Mutating an antibody Fv against an Enterococcus SseB domain protein

The target is the enhanced serine sensitivity protein SseB C-terminal domain-containing protein from Enterococcus: MSIGIPREYPEFFVDKCKKIFKKETKINKAFLLQMVRKNLQKSYLLVIDSKDEDQILPYVSISNKVQKYLGKEDILDIISLNSDFGRNVTKEYNPFYEK

The starting Fv, numbered sequentially along each chain, is: VH: QVQLPESGPRLVKPSETLSLTCSVSGESYSGFIYAWTWIRQHPGKGLEWIGNIYSSERTEYSPSLKTRLTISIDTSKNQFYLRLNSATAADTAVYYCARGGYLEDEHGSFSFVIDVWGQGTTVTVSS VL: DIVMTQSPLSLPVTPGEPASISCRSSQSLLDSNGSNYLDWYLQKPGQSPQLLIYLVSNRFSGVPDRFSGSGSGTYFTLKISRVEAEDVGVYYCMQTLETPYTFGQGTKVEIK

Folding the sequences together gives this model.
């Protein structure tokens, strides 16, 4: 699986995320990447730095707020920046949102 | 430490629905939290990946089970679930819930791994 | 689906001796980045499986250095340089190149 900046960057989605995240006092940073699997399945990867340290399970609330600003064929996955995976995939890139 | 106890009925009658619950507790985030996973182990045989539920509630199912399978989540209870409809004797197995994540190699590639496993619960499908 | 085939299925060992387990895939696990999507798990008697090796040769945290992995394409090997009594159990290879993720049938390692 390869990970990097989307070749076709979803500017409309990112602009909507910025507006939503300004209202979410817990979100400090956000990055947008794209994952490409061997079978050419693609998904957007939203990497979030959040103050919510008690969340154990998936980012359902954030997904429900932002998924509609992607195309119906677009897949979105969300992970924490506060993880080895999150830090490693983002270390060469800039956040699109920073509080 | 993340803990992943499985619970549910140990005996299921043929044609009924196999239902299991995984209760998640422990640390909120780790470097591996990407998906929550169900895996089963058939008597005297190997392991079978059942499916994943991702942080967005997106699911991936084994094609052999997809038509009978639902994996779901209740974030208010910190639980995720397995439902397998129309059970048969072939569904008799030890069922594990597990935590999946991604680890990086020297080429910058990321592989899905299962780093924490529940203790497993045996489900028997029999008359 | 990618079929994973392990050999041998049963491996009696003497403590202190080396052991080797092979895993073959029905298609290449190599991607364009040069990585092979092959992992190894150990299930000790009465326990749940645990991760040993990921992406062919990377030891997971806490795994002793007597465990090593190698291989590429369709053929992979797990080696234990000096088997200890705690190494008994069933070893599984797993491919994570594509869904459905699939396991080998297992190799049971036991003391002679």
């Amino acid at each position: 699986m390869s990970i990097g900046i989307p070749r076709e960057y979803p500017e409309f989605f990112v602009d909507k995320c910025k507006k939503i995240f300004k209202k979410e006092t817990k979100i400090n940073k956000a990055f947008l990447l794209q994952m490409v699997r061997k079978n050419l399945q693609k998904s957007y990867l939203l990497v979030i730095d959040s103050k919510d340290e008690d969340q154990i399970l998936p980012y359902v609330s954030i997904s429900n707020k932002v998924q509609k600003y992607l195309g119906k064929e677009d897949i979105l996955d969300i992970i924490s920046l506060n993880s080895d995976f999150g830090r490693n995939v983002t270390k060469e890139y800039n956040p699109f949102y920073e509080k | 430490q993340v803990q992943l106890p499985e619970s549910g009925p140990r005996l299921v009658k043929p044609s009924e629905t196999l239902s299991l619950t995984c209760s998640v507790s422990g640390e909120s985030y780790s470097g591996f939290i990407y998906a929550w996973t169900w895996i089963r182990q058939h008597p005297g045989k190997g392991l079978e990946w059942i499916g994943n539920i991702y942080s967005s509630e997106r699911t991936e199912y084994s094609p052999s089970l997809k038509t009978r399978l639902t994996i779901s989540i209740d974030t208010s209870k910190n639980q995720f679930y397995l439902r397998l409809n129309s059970a048969t004797a072939a569904d008799t197995a030890v069922y594990y819930c597990a935590r999946g994540g991604y680890l990086e190699d020297e080429h910058g590639s990321f592989s899905f791994v299962i780093d924490v496993w529940g203790q497993g619960t045996t489900v028997t499908v029999s008359s | 689906d990618i079929v994973m085939t392990q050999s041998p299925l049963s491996l009696p060992v003497t403590p202190g001796e080396p052991a080797s387990i092979s895993c073959r895939s029905s298609q290449s696990l190599l991607d364009s980045n040069g990585s092979n999507y092959l992992d190894w798990y150990l299930q000790k008697p009465g326990q749940s499986p645990q991760l040993l090796i990921y992406l062919v040769s990377n030891r997971f945290s806490g795994v002793p250095d007597r465990f090593s992995g190698s291989g590429s394409g369709t053929y992979f090997t797990l080696k234990i340089s000096r088997v200890e009594a705690e190494d008994v159990g069933v070893y599984y290879c797993m491919q994570t190149l594509e869904t459905p993720y699939t396991f080998g049938q297992g190799t049971k390692v036991e003391i002679k």

All structures and outcomes here are computed predictions, with no experimental confirmation.

Binding after VH E57Y and VL L97Y is predicted to be worse than that of the starting design, our first incumbent. The glutamate rested against target V60 and the leucine against target K38. With two bulky rings in their place, the model finds no reliable pose; either could be responsible.

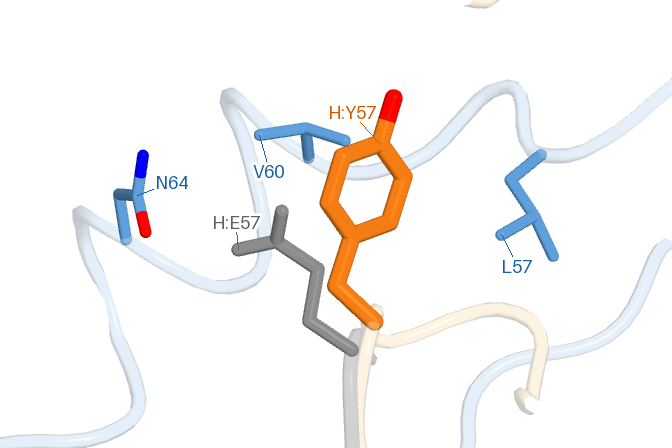
VH E57Y near target L57, V60 and N64, with the old side chain gray, the new one orange and target residues blue. In every panel, a dashed line is a polar contact in that particular model; only those that persist from model to model count as bonds in the text.

The VH Y54L and Y102A mutant is expected to bind far less tightly than the incumbent. VH Y54 only grazed target R37 and D77, while VH Y102 lay against target M1 and F85. No convincing complex emerges. Losing the latter ring seems the likelier cause, though the mutations come together.

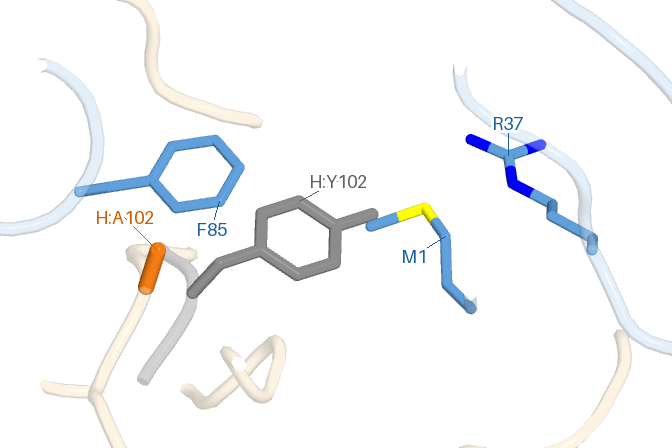
VH Y102A, overlaid on the earlier pose, with target M1, R37 and F85.

The VL Y37K mutant loses a great deal of predicted affinity. The tyrosine hydrogen-bonded to the backbone of target M1, and the mutant cannot be placed reliably. A positive lysine may be unwelcome beside the amino terminus.

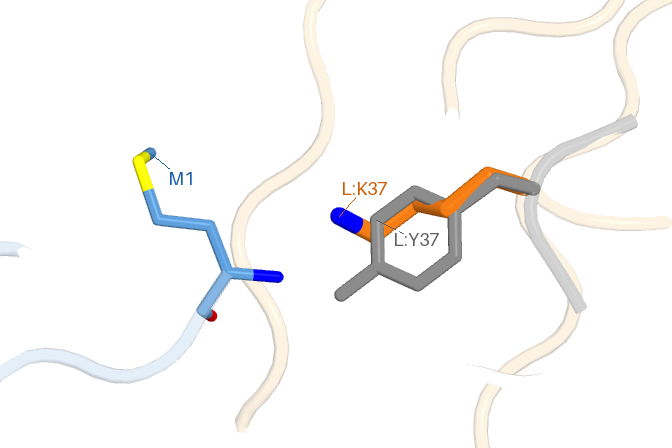
VL Y37K, overlaid on the earlier pose, with target M1.

The VH Y29R and VL N33D mutant should, by prediction, bind more avidly than the incumbent. VH position 29 trades contact with target Q55 for D54, whose acidity may suit arginine. The VL asparagine only brushed target M1 and S2, whereas aspartate hydrogen-bonds to the M1 backbone. VH I73 and N78 also gain contacts with target I56. Both mutations carry forward, their contributions unseparated.

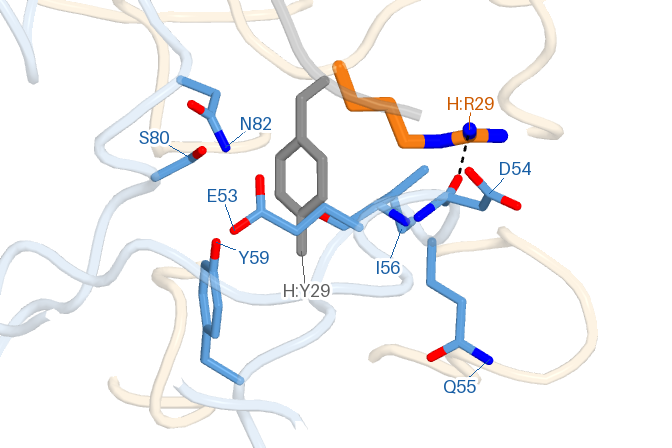
VH Y29R among target D54, Q55 and I56.

Modelled binding after VH F32M is worse than the new incumbent's. A glancing contact with target S83 becomes one with F85, and the pose shifts. VH I33 gains hydrophobic contacts, but the recently added ones to target I56 disappear, suggesting the phenylalanine helps position the Fv.

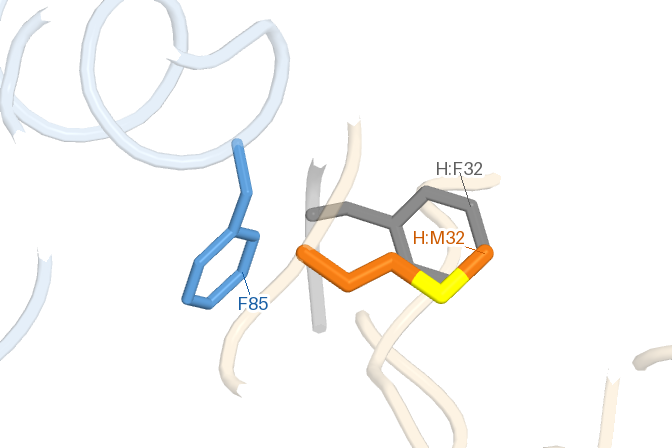
VH F32M beside target F85.

Taken together, VH S55M and VL D33Y are predicted to loosen binding greatly. The serine hydrogen-bonded to the target backbone at I78, and the aspartate at M1. Both give way to larger side chains that may fit poorly, and no dependable pose remains.

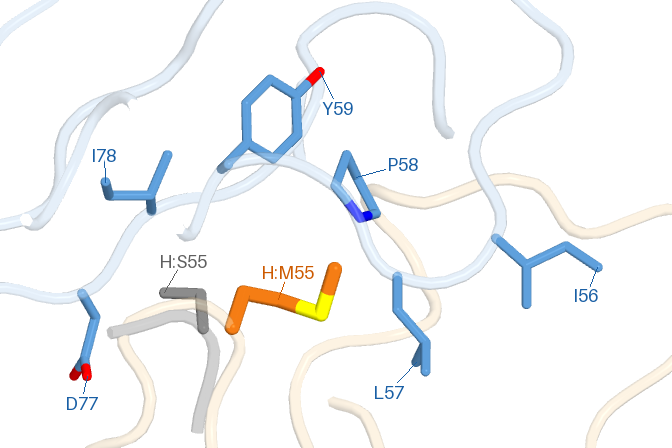
VH S55M among target P58, Y59 and I78.

The VH R29L mutant loses much of its computed affinity. Arginine lay against target D54, and leucine leaves the docking uncertain. Unlike arginine or the original tyrosine, it has no polar group, which may matter on this polar patch.

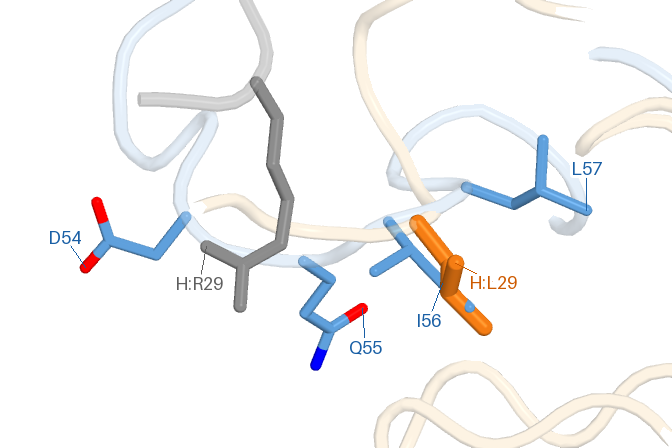
VH R29L, overlaid on the earlier pose, with target D54 and Q55.

The VH S109L mutant is expected to bind about as the incumbent does. Either residue merely skims target M1, so the extra bulk seems to buy little. Contacts to target R37 and K38 lapse elsewhere, and the serine stays.

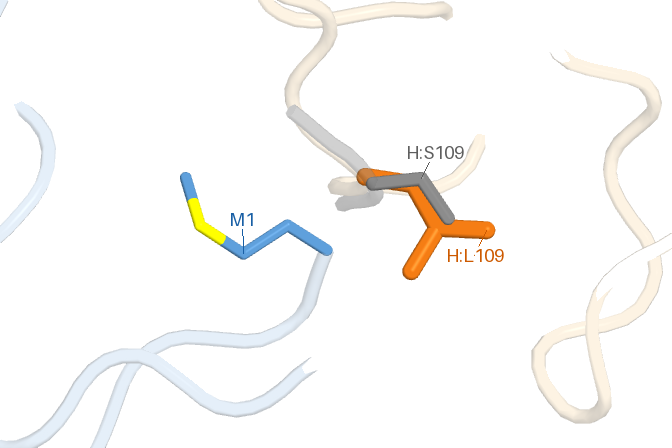
VH S109L beside target M1.

Predicted binding after VH Y102K is far worse than the incumbent's. The ring sat against target M1 and F85, and without it the Fv has no trustworthy placement. This single mutation suggests that a flexible, charged chain cannot replace an aromatic surface here.

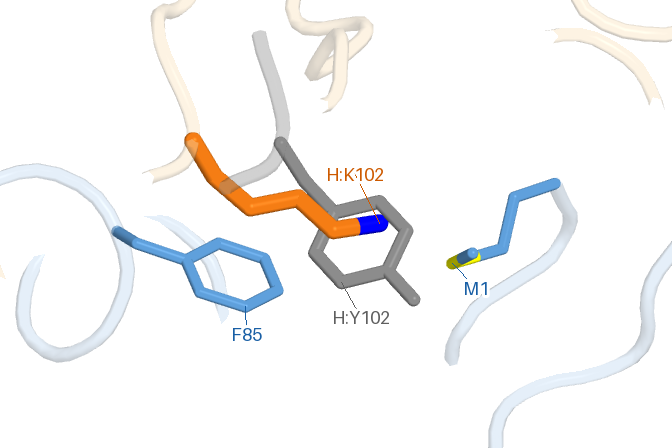
VH Y102K with target M1 and F85.

Taken alone, VH S55L is predicted to tighten binding. Serine touched target I78 and hydrogen-bonded to its backbone; leucine instead nestles against target P58 and Y59, with a backbone-to-backbone hydrogen bond to Y59. Neighboring VH S56 takes over the I78 contact. The new hydrophobic packing apparently outweighs several lost hydrogen bonds, and the mutation is kept.

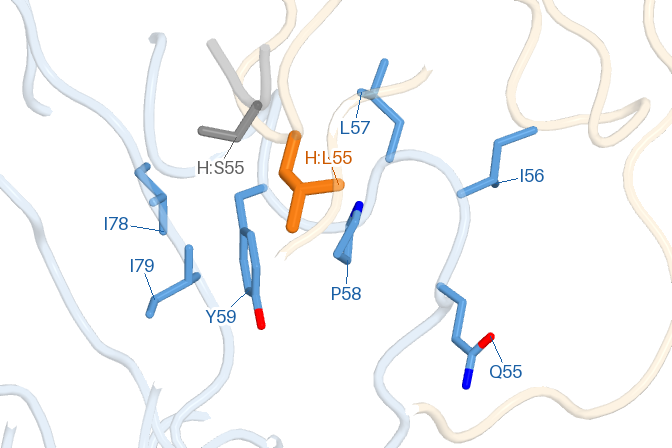
VH S55L among target P58, Y59 and I78.

The VH S56I and F110Y mutant loses affinity in the model. Isoleucine keeps target I78 and adds Y59. Tyrosine retains the phenylalanine's contacts with target I3, F85 and V89 and adds a hydrogen bond to N88. However, the pose moves, and VH V24 and W36 let go of target I56, which may outweigh the local gains.

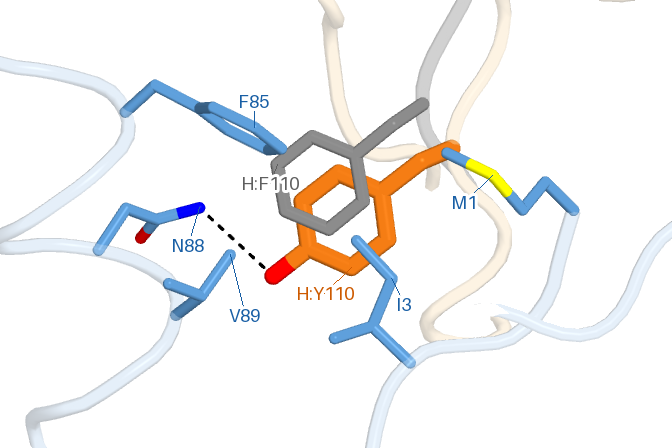
VH F110Y with target I3, F85, N88 and V89.

The VH F32N and F110V mutant is expected to bind less avidly than the incumbent. Asparagine turns a marginal contact into a hydrogen bond to the backbone of target F85. Valine keeps target I3 and F85 but misses V89, and VH E104 loses its bond to target N88. The smaller side chain may underfill this patch.

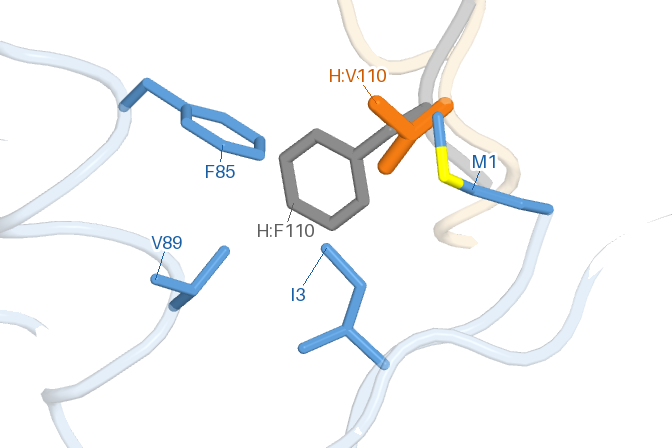
VH F110V with target I3, F85 and V89.

Computed binding after VH L55I and G108S is far worse than the incumbent's. Isoleucine still touches target Y59 but loses that backbone bond and the P58 contact, while VH V24 and W36 release target I56. VH position 108 contributes little contact before or after. Isoleucine's branching near the backbone could be at fault, as could losing glycine's flexibility.

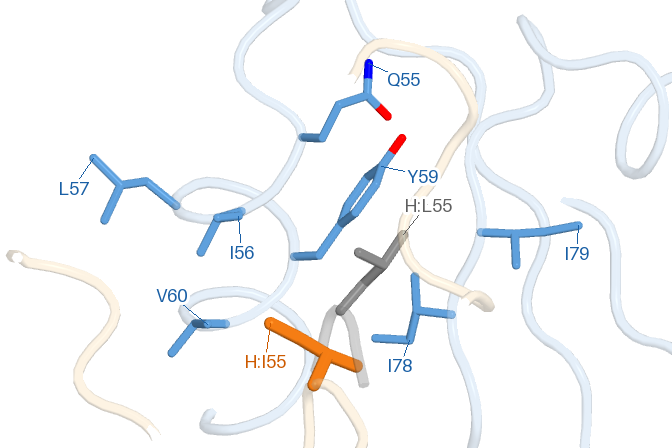
VH L55I among target I56, Y59 and I78.

Together, VH E57N and R58K are predicted to bind the target far less tightly. Asparagine gives up the glutamate's contacts with target L57 and V60. Lysine swaps the arginine's salt bridge to target D77 for one to E73, and the Fv shifts. The new bridge seems a poor exchange for the old arrangement.

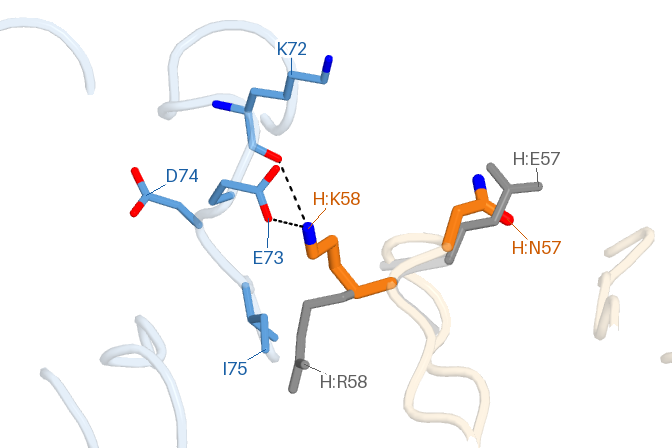
VH R58K and E57N near target K72, E73 and I75, with the old binder overlaid on the new pose.

The VH R58E mutant suffers a large drop in predicted affinity. Arginine lay on target I75 and paired with D77, despite the like charge of target R37 nearby. Glutamate yields no credible pose, plausibly because D77 repels it.

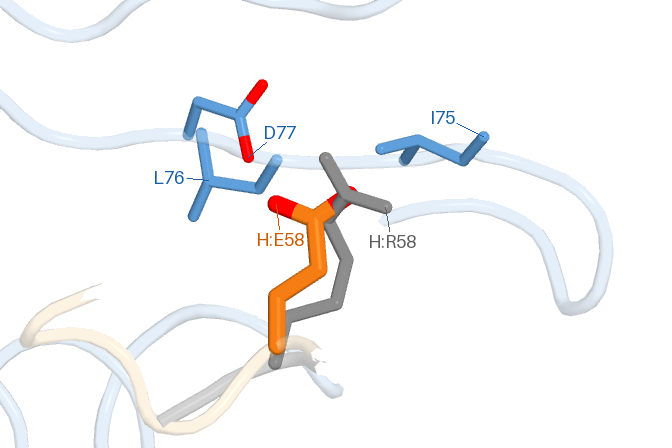
VH R58E, overlaid on the earlier pose, with target I75 and D77.

The VH Y34V mutant should, according to the model, bind far less avidly. Tyrosine has no consistent target contact in this incumbent, while valine reaches target I79 and F85, so the local contacts do not explain the loss. VH W36 again leaves target I56, hinting at an indirect effect.

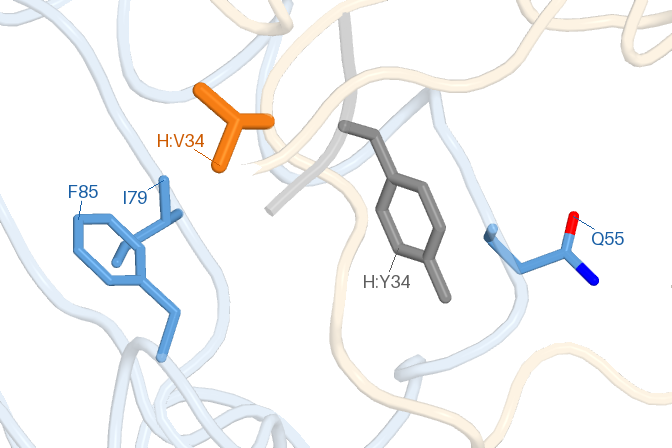
VH Y34V with target Q55, I79 and F85.

Binding after VL L97V is predicted to be better than the incumbent's. Both side chains rest against target K38, but VL S28 now adds a backbone hydrogen bond to that lysine. The shorter valine may let the neighboring loop approach, and it carries forward.

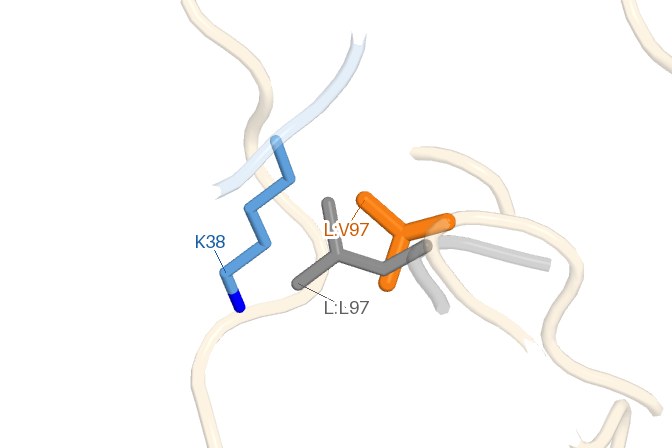
VL L97V beside target K38.

On its own, VH G101R is expected to weaken binding greatly. Glycine made no lasting target contact, and the mutant has no reliable pose, so contacts offer no explanation. Arginine may crowd or reshape CDR-H3.

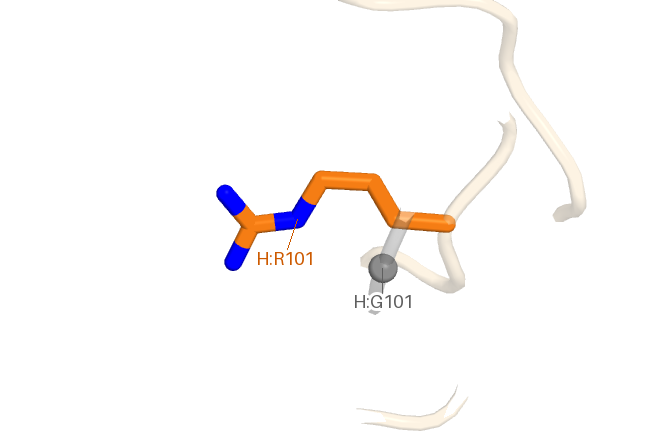
A close-up of VH G101R.

The best design combines VH Y29R and S55L with VL N33D and L97V. It is predicted to bind far better than the start, with a confidently modelled interface: VH: QVQLPESGPRLVKPSETLSLTCSVSGESRSGFIYAWTWIRQHPGKGLEWIGNIYLSERTEYSPSLKTRLTISIDTSKNQFYLRLNSATAADTAVYYCARGGYLEDEHGSFSFVIDVWGQGTTVTVSS VL: DIVMTQSPLSLPVTPGEPASISCRSSQSLLDSDGSNYLDWYLQKPGQSPQLLIYLVSNRFSGVPDRFSGSGSGTYFTLKISRVEAEDVGVYYCMQTVETPYTFGQGTKVEIK

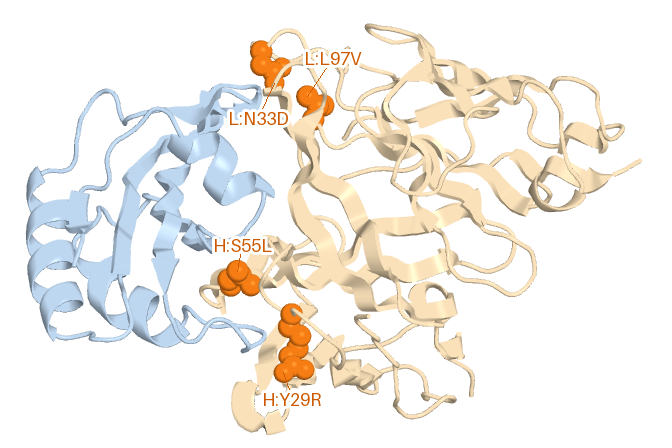
The final complex, with the target pale blue, the binder pale orange and mutated side chains as orange spheres.

The predictions favor hydrophobic coverage of two target patches. Around target F85, they favor the aromatic rings of VH Y34, Y102 and F110. Along target I56 to V60, they favor leucine at VH 55, supported by VH W36, E57 and framework residues V24, I73 and N78. Several weaker mutants lose contacts with target I56, so that grip looks worth protecting.

The polar preferences are a positive VH R58 facing target D77, and hydrogen-bonding VL D33 and Y37 at the backbone of target M1. Arginine beats leucine at VH 29, although it has no steady contact in the final model, and compact valine suits VL 97 beside target K38. The predictions argue against stripping the interface's aromatic rings, reversing the charge at VH 58 or putting arginine at VH 101. Added local contacts are no guarantee of improvement when the rest of the Fv moves.